Interviewer: What surface of the target does the binder cover?

Designer: On this Roadblock/LAMTOR2 domain-containing protein from Methanosarcinales, it covers a largely hydrophobic patch formed by the first and last helices and nearby strands and loops.

Interviewer: The target sequence is: MTTMNALNQTLSDLHVRAAIEASAIVSRNGVLITANAPKDASLFAAMAATMLGAAEITAEGLHRKVPDRMIVESRYGRLIVTGAGRKMLLATLINPNTNLGMVLVEIEKTTENIVNIVERIRKLN

The starting antibody Fv, numbered sequentially along each chain, is: VH: EVQLQQSGAELVKPGASVKLSCKASGYSIDRLIIYWVKQRPGQGPEWIGEIIPVLDVEKFNEKFKSKATLTVDKSSSTAYIQLSSLTSEDSAVYYCSSNPIDKGEFIPFAYWGQGTTLTVSS VL: DVVMTQTPKFLLVSAGDRVTITCKASQSVSKYLAWYQQKPGQSPKLLIYYASKRFTGVPDRFTGSGYGTDFTFTISAVQAEDLAVYFCQQTFKDPLTFGGGTKLEIK

Co-folded model of the target and the binder:
């Protein structure tokens, strides 16, 4: 399976296992890598990278460690941004009725798979 | 539109190395995937490998893994292939090809450079 | 490796003829098959992707169909400018393999 197909498949698998409205794999500088979303995936990616970047700056200003994830919670849904290795982020959007604990478990599995896909490629080179 | 401009023809001796370039314009190279393809006369193309600059990873056809090295210089928006230990079997036209990864439908090998002819002659 | 077997290797036809080229994959590649045109002295040009979708600017006389292992490329009414070599390629599984090509000549 090609690298891009494998990364896209991790999002498809996540959507099968959890009630996800949208998801994207994004570089930490805001480049969309791949998405499973109805539209505006590039804007979604840029927003996710900006939000995690702001959280990193805030933690640094408070002399705290860089956060592993960011959750924006509202009555209309949740946006979850999670690190996937040093260069990538996984962004997910879930509706307010979705069980957060179950989704976080599936997100963690997905980020591990994303890292393994990229790390396996580097080992083979 | 993505445009790919490749370096000029090369004539080299067996055993040498050569580095061929592919300059991307019209789109940020950090948002592209870059493929390299070898084509000998009268034969179908062969995929050498690809590089995804934003991920800092490259992937090779096993046939070419010890022959080719793929790199990108983001500051000059240029991708490179280095071919080592050249033999007459390496004489071919080498193409770069590309597509955006972050816009619209993912369409592999959508855009092609003009090709670089490599001749390995004793 | 997925072996792409392309037939025929050569076609000599008249302008206006219907041309059909087939590509068989040694294992399923789902819809992930592309067709390219390479005119003499030029680089390949993408015509069809995902088995049946025409790339931007490609005339509607060029069509593709198929799924899995058996794929067909058709030119409904050949024009003189269609003189080229045509290749299929699977984009499903590494290494990304091409067919051997079909040389199309016009009488």
């Amino acid at each position: 399976m090609t690298t891009m197909n494998a990364l896209n498949q991790t999002l498809s698998d996540l959507h099968v296992r959890a009630a996800i409205e949208a998801s994207a794999i994004v570089s930490r500088n805001g480049v969309l890598i791949t998405a499973n979303a109805p539209k505006d995936a590039s804007l979604f990616a840029a927003m996710a990278a900006t939000m995690l970047g702001a959280a990193e700056i805030t933690a640094e200003g408070l002399h705290r460690k860089v956060p592993d994830r960011m959750i924006v919670e509202s009555r209309y849904g949740r946006l979850i941004v999670t690190g996937a290795g040093r260069k990538m982020l996984l962004a997910t959007l879930i509706n307010p009725n979705t069980n957060l604990g179950m989704v976080l478990v599936e997100i963690e599995k997905t980020t591990e798979n994303i890292v393994n896909i990229v790390e396996r490629i580097r080992k083979l080179n | 539109e993505v445009q790919l401009q490749q370096s000029g023809a090369e004539l080299v001796k067996p055993g040498a190395s050569v580095k061929l370039s592919c300059k991307a314009s019209g789109y940020s190279i950090d948002r592209l995937i870059i493929y390299w393809v070898k084509q000998r006369p009268g034969q179908g193309p062969e995929w050498i490998g690809e590089i995804i600059p934003v991920l800092d990873v490259e992937k090779f056809n096993e046939k070419f893994k010890s022959k080719a090295t793929l790199t990108v210089d983001k500051s000059s928006s240029t991708a490179y292939i280095q071919l080592s230990s050249l033999t007459s079997e390496d004489s071919a036209v080498y193409y770069c090809s590309s597509n955006p990864i972050d816009k619209g439908e993912f369409i592999p090998f959508a855009y092609w450079g003009q090709g670089t002819t490599l001749t390995v002659s004793s | 490796d997925v072996v792409m077997t392309q037939t025929p290797k050569f076609l000599l036809v008249s302008a206006g003829d219907r041309v059909t080229i087939t590509c068989k994959a040694s294992q399923s590649v789902s819809k992930y098959l592309a067709w390219y045109q390479q005119k003499p002295g030029q680089s390949p040009k993408l015509l069809i992707y995902y088995a049946s979708k025409r790339f931007t600017g490609v005339p509607d006389r060029f069509t593709g169909s198929g799924y899995g292992t058996d794929f067909t490329f058709t030119i409904s009414a050949v024009q003189a400018e269609d003189l080229a070599v045509y290749f299929c390629q699977q984009t499903f599984k590494d290494p990304l393999t091409f067919g051997g090509g079909t040389k199309l000549e016009i009488k």

How do we judge a candidate?

Designer: We compare it with the reference, the best design so far. All structures and binding outcomes here are computed, not measured.

Interviewer: What happens with VH V54I and V57M?

Designer: The pair is predicted to diminish binding greatly. In the reference, these CDR-H2 valines rest on target Val31 and on target Ile121 and Arg122, respectively. Larger side chains might crowd those spots, but the candidate has no reliable pose to check.

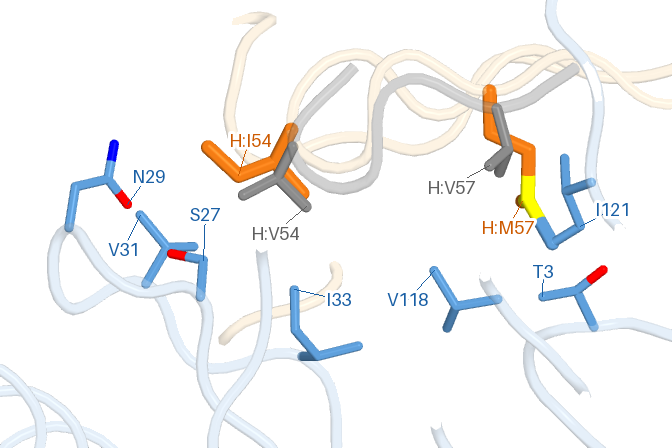
VH V54I and V57M near target Val31, Val118 and Ile121, with old side chains gray, new ones orange and target residues blue. These views use one predicted model apiece and draw its polar contacts as dashes; the text goes by what most predictions agree on, which may be fewer bonds.

Interviewer: And VH R31K with I101L?

Designer: That is a far poorer predicted binder. VH Arg31 in CDR-H1 lies against target Val31, and VH Ile101 in CDR-H3 against target Met4. Both substitutions are conservative, yet the complex becomes uncertain, and we cannot tell which matters.

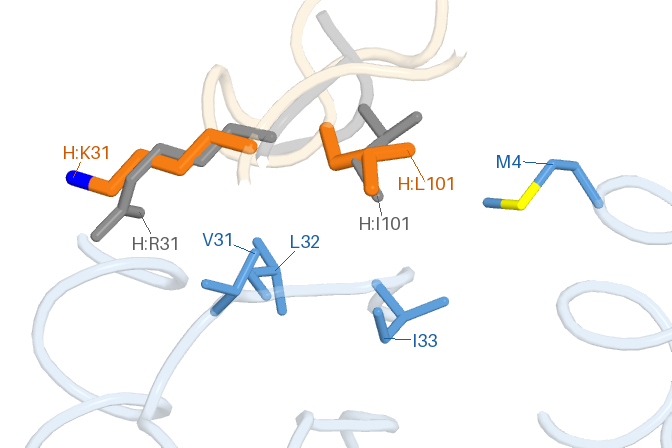
VH R31K and I101L near target Met4, Val31 and Leu32.

Interviewer: What about VH D102N?

Designer: It is predicted to diminish binding sharply. VH Asp102, in CDR-H3, touches target Leu32 and makes a backbone hydrogen bond to target Ser42. Asparagine keeps the size and drops the charge, but without a dependable pose the cause stays open.

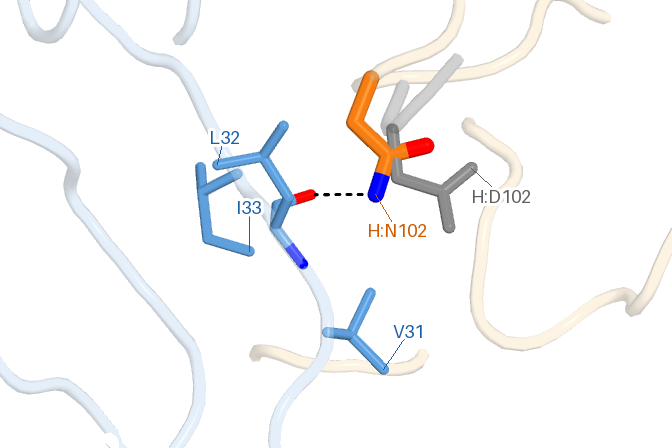
VH D102N beside target Val31, Leu32 and Ile33.

Interviewer: How do VH V57I and E58A fare?

Designer: Together they are predicted to boost binding, and the candidate becomes the reference. VH Ile57 still meets target Ile121 and Arg122, perhaps filling the space better with its extra carbon. VH Ala58 keeps the hydrogen bond to target Asn125, which uses the backbone and needs no glutamate. VH Lys65 loses its packing against that asparagine. Neither substitution can take the credit alone.

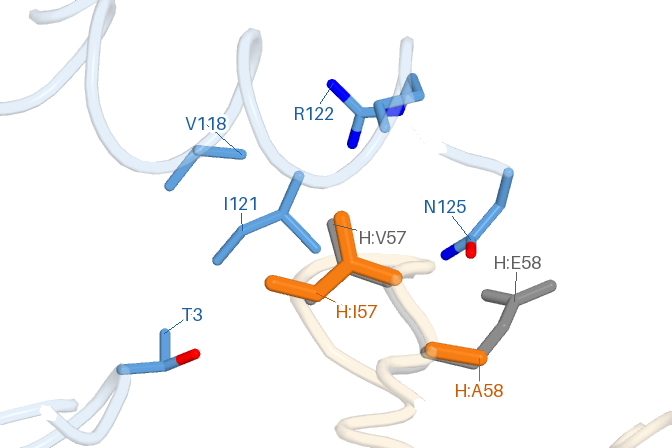
VH V57I and E58A by target Ile121, Arg122 and Asn125.

Interviewer: What does VH I52Y do?

Designer: It gives a much poorer predicted binder. VH Ile52, in CDR-H2, sits against target Thr3. An aromatic ring may be too bulky there, though no trustworthy pose emerges to confirm it.

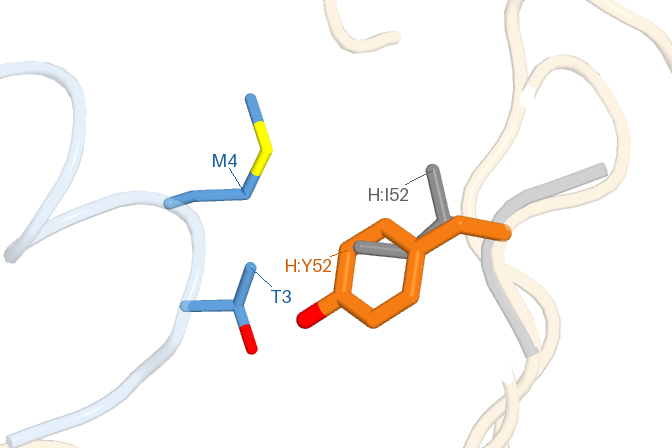
VH I52Y overlaid on the earlier design's pose, near target Thr3 and Met4.

Interviewer: And VH I57P?

Designer: Proline is predicted to diminish binding severely. The isoleucine lies along target Ile121 and Arg122, while the candidate cannot be placed with confidence. Proline reaches less far and constrains the backbone, so it may distort CDR-H2.

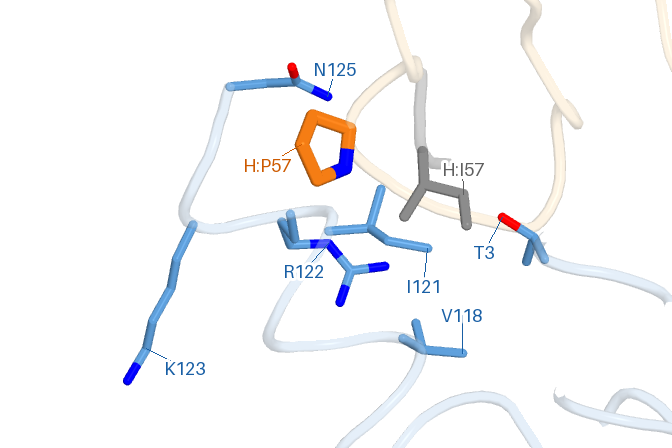
VH I57P overlaid on the earlier design's pose, near target Val118, Ile121 and Arg122.

Interviewer: What about VH I101L with VL F92N?

Designer: This is a better predicted binder, and both substitutions carry forward. Leucine contacts target Met4 as isoleucine does. VL residue 92, in CDR-L3, only grazes target Met1, Thr2 and Asn5, before and after. These contacts don't explain the gain. Since I101L is acceptable here, R31K becomes the likelier culprit in their earlier pairing.

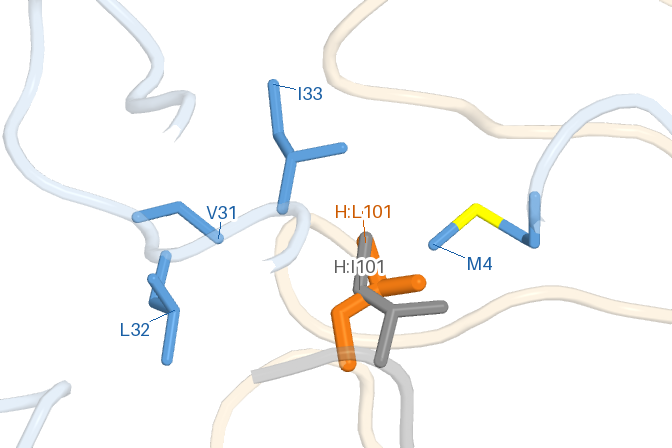
VH I101L near target Met4, Leu32 and Ile33.

Interviewer: How about VH I57S with D102N?

Designer: Those are predicted to diminish binding greatly. VH Ser57 trades packing on target Val118, Ile121 and Arg122 for a hydrogen bond to the Val118 backbone. VH Asn102 keeps target Leu32 but loses the bond to Ser42. Elsewhere, VH Asp30, Arg31 and Leu55 lose their links to target Asn29, Val31 and Arg122, respectively. New contacts, including a salt bridge from VH Asp56 to target Lys87, apparently don't compensate. D102N fares badly alone, so the serine's share is unclear.

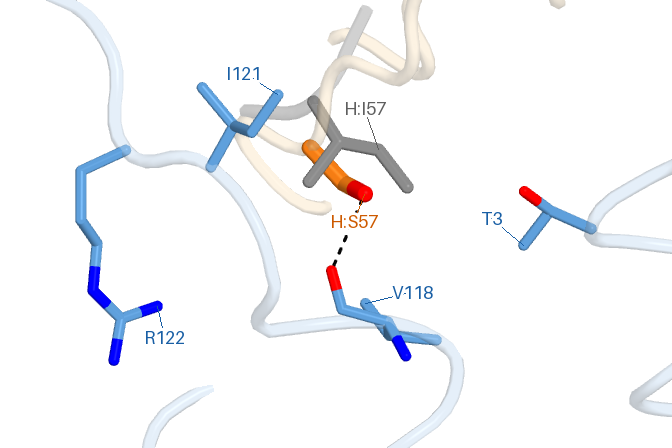
VH I57S against target Val118, Ile121 and Arg122.

Interviewer: What comes of VH F106M?

Designer: A poorer predicted binder. Both residues contact target Met4 from CDR-H3. I infer that a flat, rigid ring supports that methionine better than a flexible chain does.

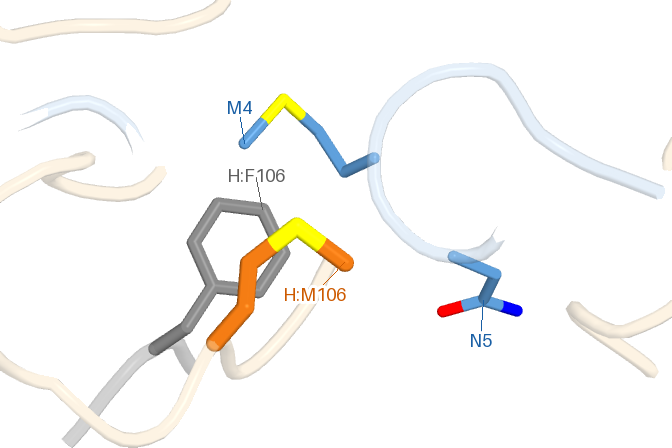
VH F106M beside target Met4 and Asn5.

Interviewer: And VL D94T?

Designer: It is predicted to diminish binding steeply. This CDR-L3 position touches target Thr2 either way, so the contacts offer no explanation. Aspartate's negative charge might suit the nearby amino terminus of the target, but that is conjecture.

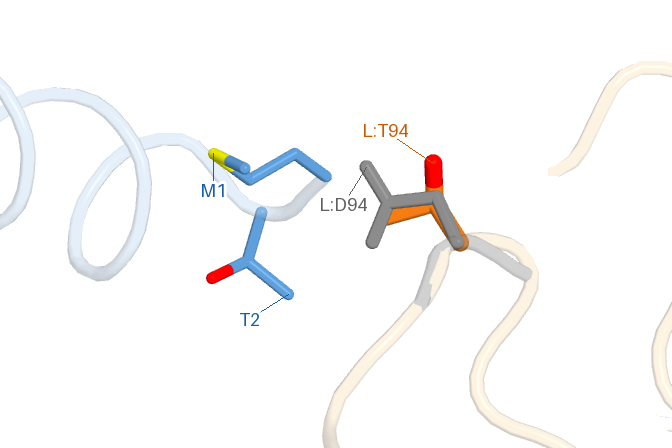
VL D94T next to target Met1 and Thr2.

Interviewer: What about VH R31K with A58T?

Designer: The candidate is a far poorer predicted binder. VH Lys31 still touches target Val31, and VH Thr58 keeps the backbone bond to target Asn125. VH Lys59 shifts its hydrogen bond from the backbone of target Met1 to Thr3, and VH Ile33 picks up target Met4. None of that clearly explains the drop. R31K again accompanies a loss, though it is not tested alone.

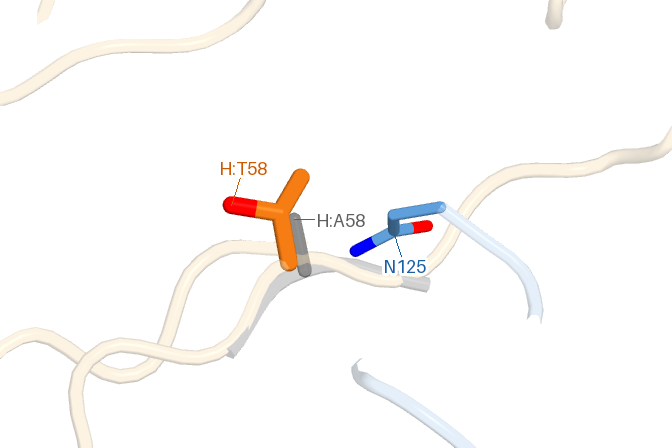
VH A58T beside target Asn125.

Interviewer: How do VL K93S and D94L do?

Designer: They are predicted to diminish binding heavily. In the reference, VL Lys93 just brushes target Thr2, while VL Asp94 rests on it. With both CDR-L3 charges gone, no convincing pose appears. That fits a preference for aspartate without isolating it.

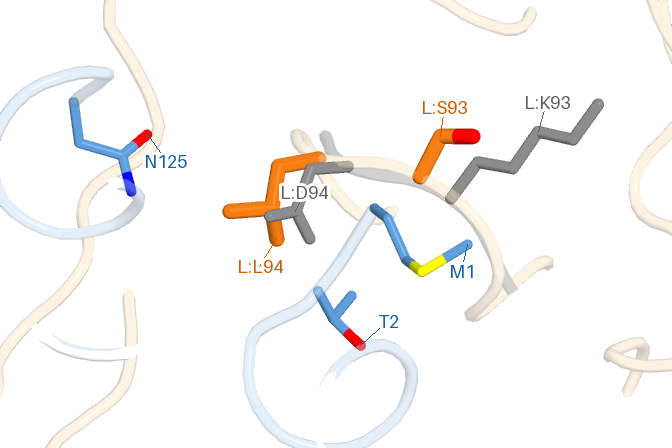
VL K93S and D94L near target Met1 and Thr2.

Interviewer: And VH L55G with L101Y?

Designer: We get a much poorer predicted binder. VH Leu55, in CDR-H2, nestles against target Ile33 and Met88, and its backbone bonds to target Arg122. Glycine removes that side chain, while tyrosine may crowd the place where VH Leu101 meets target Met4. The pose is too uncertain to separate these possibilities.

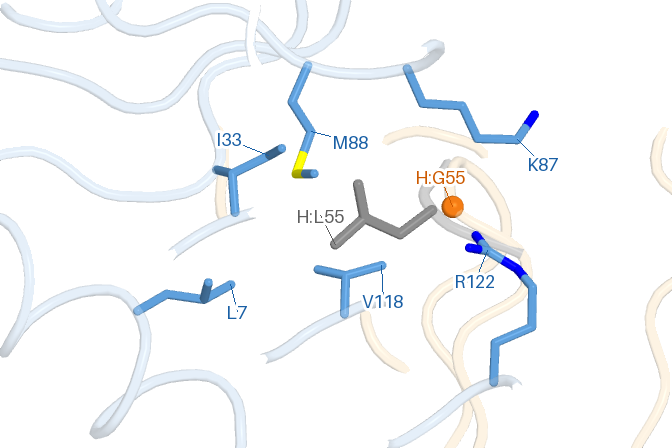
VH L55G overlaid on the earlier design's pose, near target Ile33, Met88 and Arg122.

Interviewer: What happens with VH D102Y?

Designer: Tyrosine is predicted to boost binding, making this the new reference. It gives up the backbone bond to target Ser42 but extends its contact from target Leu32 to Thr34 and Ala35. VH Ile52 also gains target Met4, and VH Lys59 bonds to target Thr3. So the charge is dispensable here. The ring probably pays its way by covering more surface, which the small asparagine cannot do.

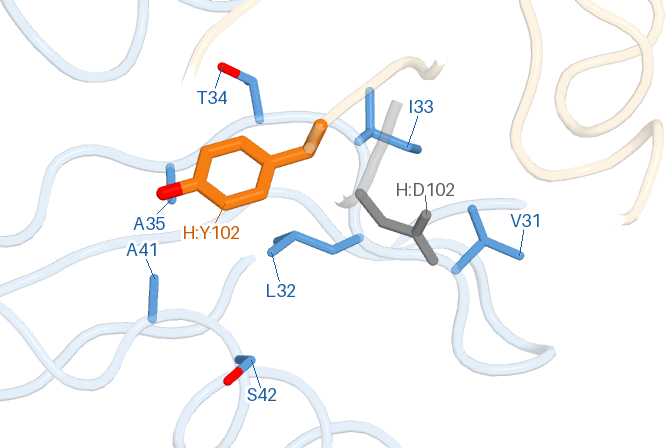
VH D102Y along target Leu32, Thr34 and Ala35.

Interviewer: How does VH I57P fare on this reference?

Designer: It is again a far poorer predicted binder, now with a pose to read. Proline keeps target Arg122 and touches Asn125, but loses Val118 and Ile121. The hydrogen bonds from VH Asp30, Leu55 and Lys59 to target Asn29, Arg122 and Thr3 disappear, while the VL Thr91 backbone gains one to target Asn5. This suggests that losing the grip on the last helix unsettles the wider interface.

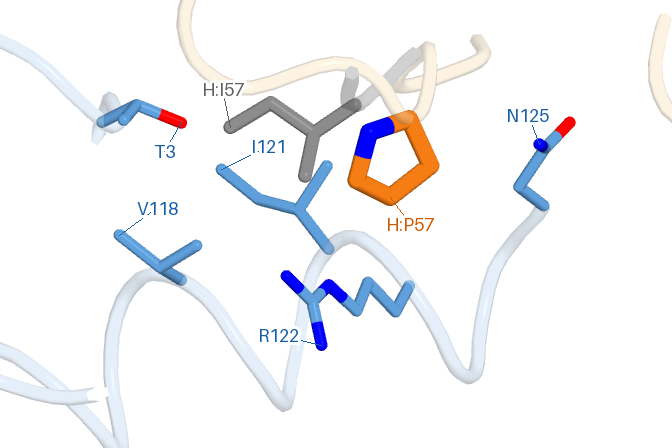
VH I57P near target Val118, Ile121, Arg122 and Asn125.

Interviewer: What about VH D30I?

Designer: It is predicted to diminish binding. This CDR-H1 position exchanges a hydrogen bond to target Asn29 for packing on target Val31. VH Ile52 loses target Met4, although VH Leu55 gains a backbone bond to target Lys87, and VL Tyr32 and Thr91 reach target Asn5. The polar pairing seems worth more than the added hydrophobic contact.

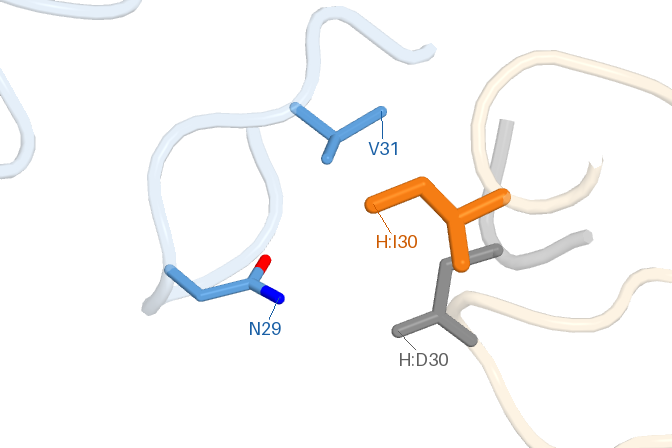
VH D30I beside target Asn29 and Val31.

Interviewer: Which design comes out best overall?

Designer: The one carrying VH V57I, E58A, I101L and D102Y with VL F92N. It is a far better predicted binder than the start, with a confidently modelled interface. Its sequence is: VH: EVQLQQSGAELVKPGASVKLSCKASGYSIDRLIIYWVKQRPGQGPEWIGEIIPVLDIAKFNEKFKSKATLTVDKSSSTAYIQLSSLTSEDSAVYYCSSNPLYKGEFIPFAYWGQGTTLTVSS VL: DVVMTQTPKFLLVSAGDRVTITCKASQSVSKYLAWYQQKPGQSPKLLIYYASKRFTGVPDRFTGSGYGTDFTFTISAVQAEDLAVYFCQQTNKDPLTFGGGTKLEIK

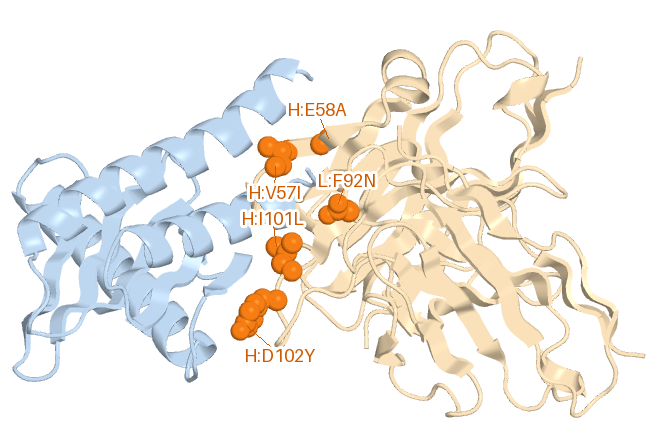
The final complex, with the target pale blue, the binder pale orange and side chains that differ from the start as orange spheres.

Interviewer: So what does this target want from a binder?

Designer: The predictions favor a fitted hydrophobic core, supplied mostly by VH. Aliphatic VH Ile52 and Leu101 join aromatic Phe106 around target Met4. VH Val54 covers target Val31, Leu55 meets target Ile33 and Met88, and Ile57 lies along target Val118, Ile121 and Arg122. A broad ring at VH 102 suits target Leu32, Thr34 and Ala35.

Around that core, they favor aspartate at VH 30 facing target Asn29, aspartate at VL 94 by target Thr2 and, less certainly, arginine at VH 31. Alanine suffices at VH 58, where the backbone does the bonding.

They disfavor tyrosine at VH 52, proline at 57, asparagine at 102 and methionine at 106. Glycine at VH 55, serine or methionine at 57 and tyrosine at 101 are also suspect, though each appears only alongside another substitution.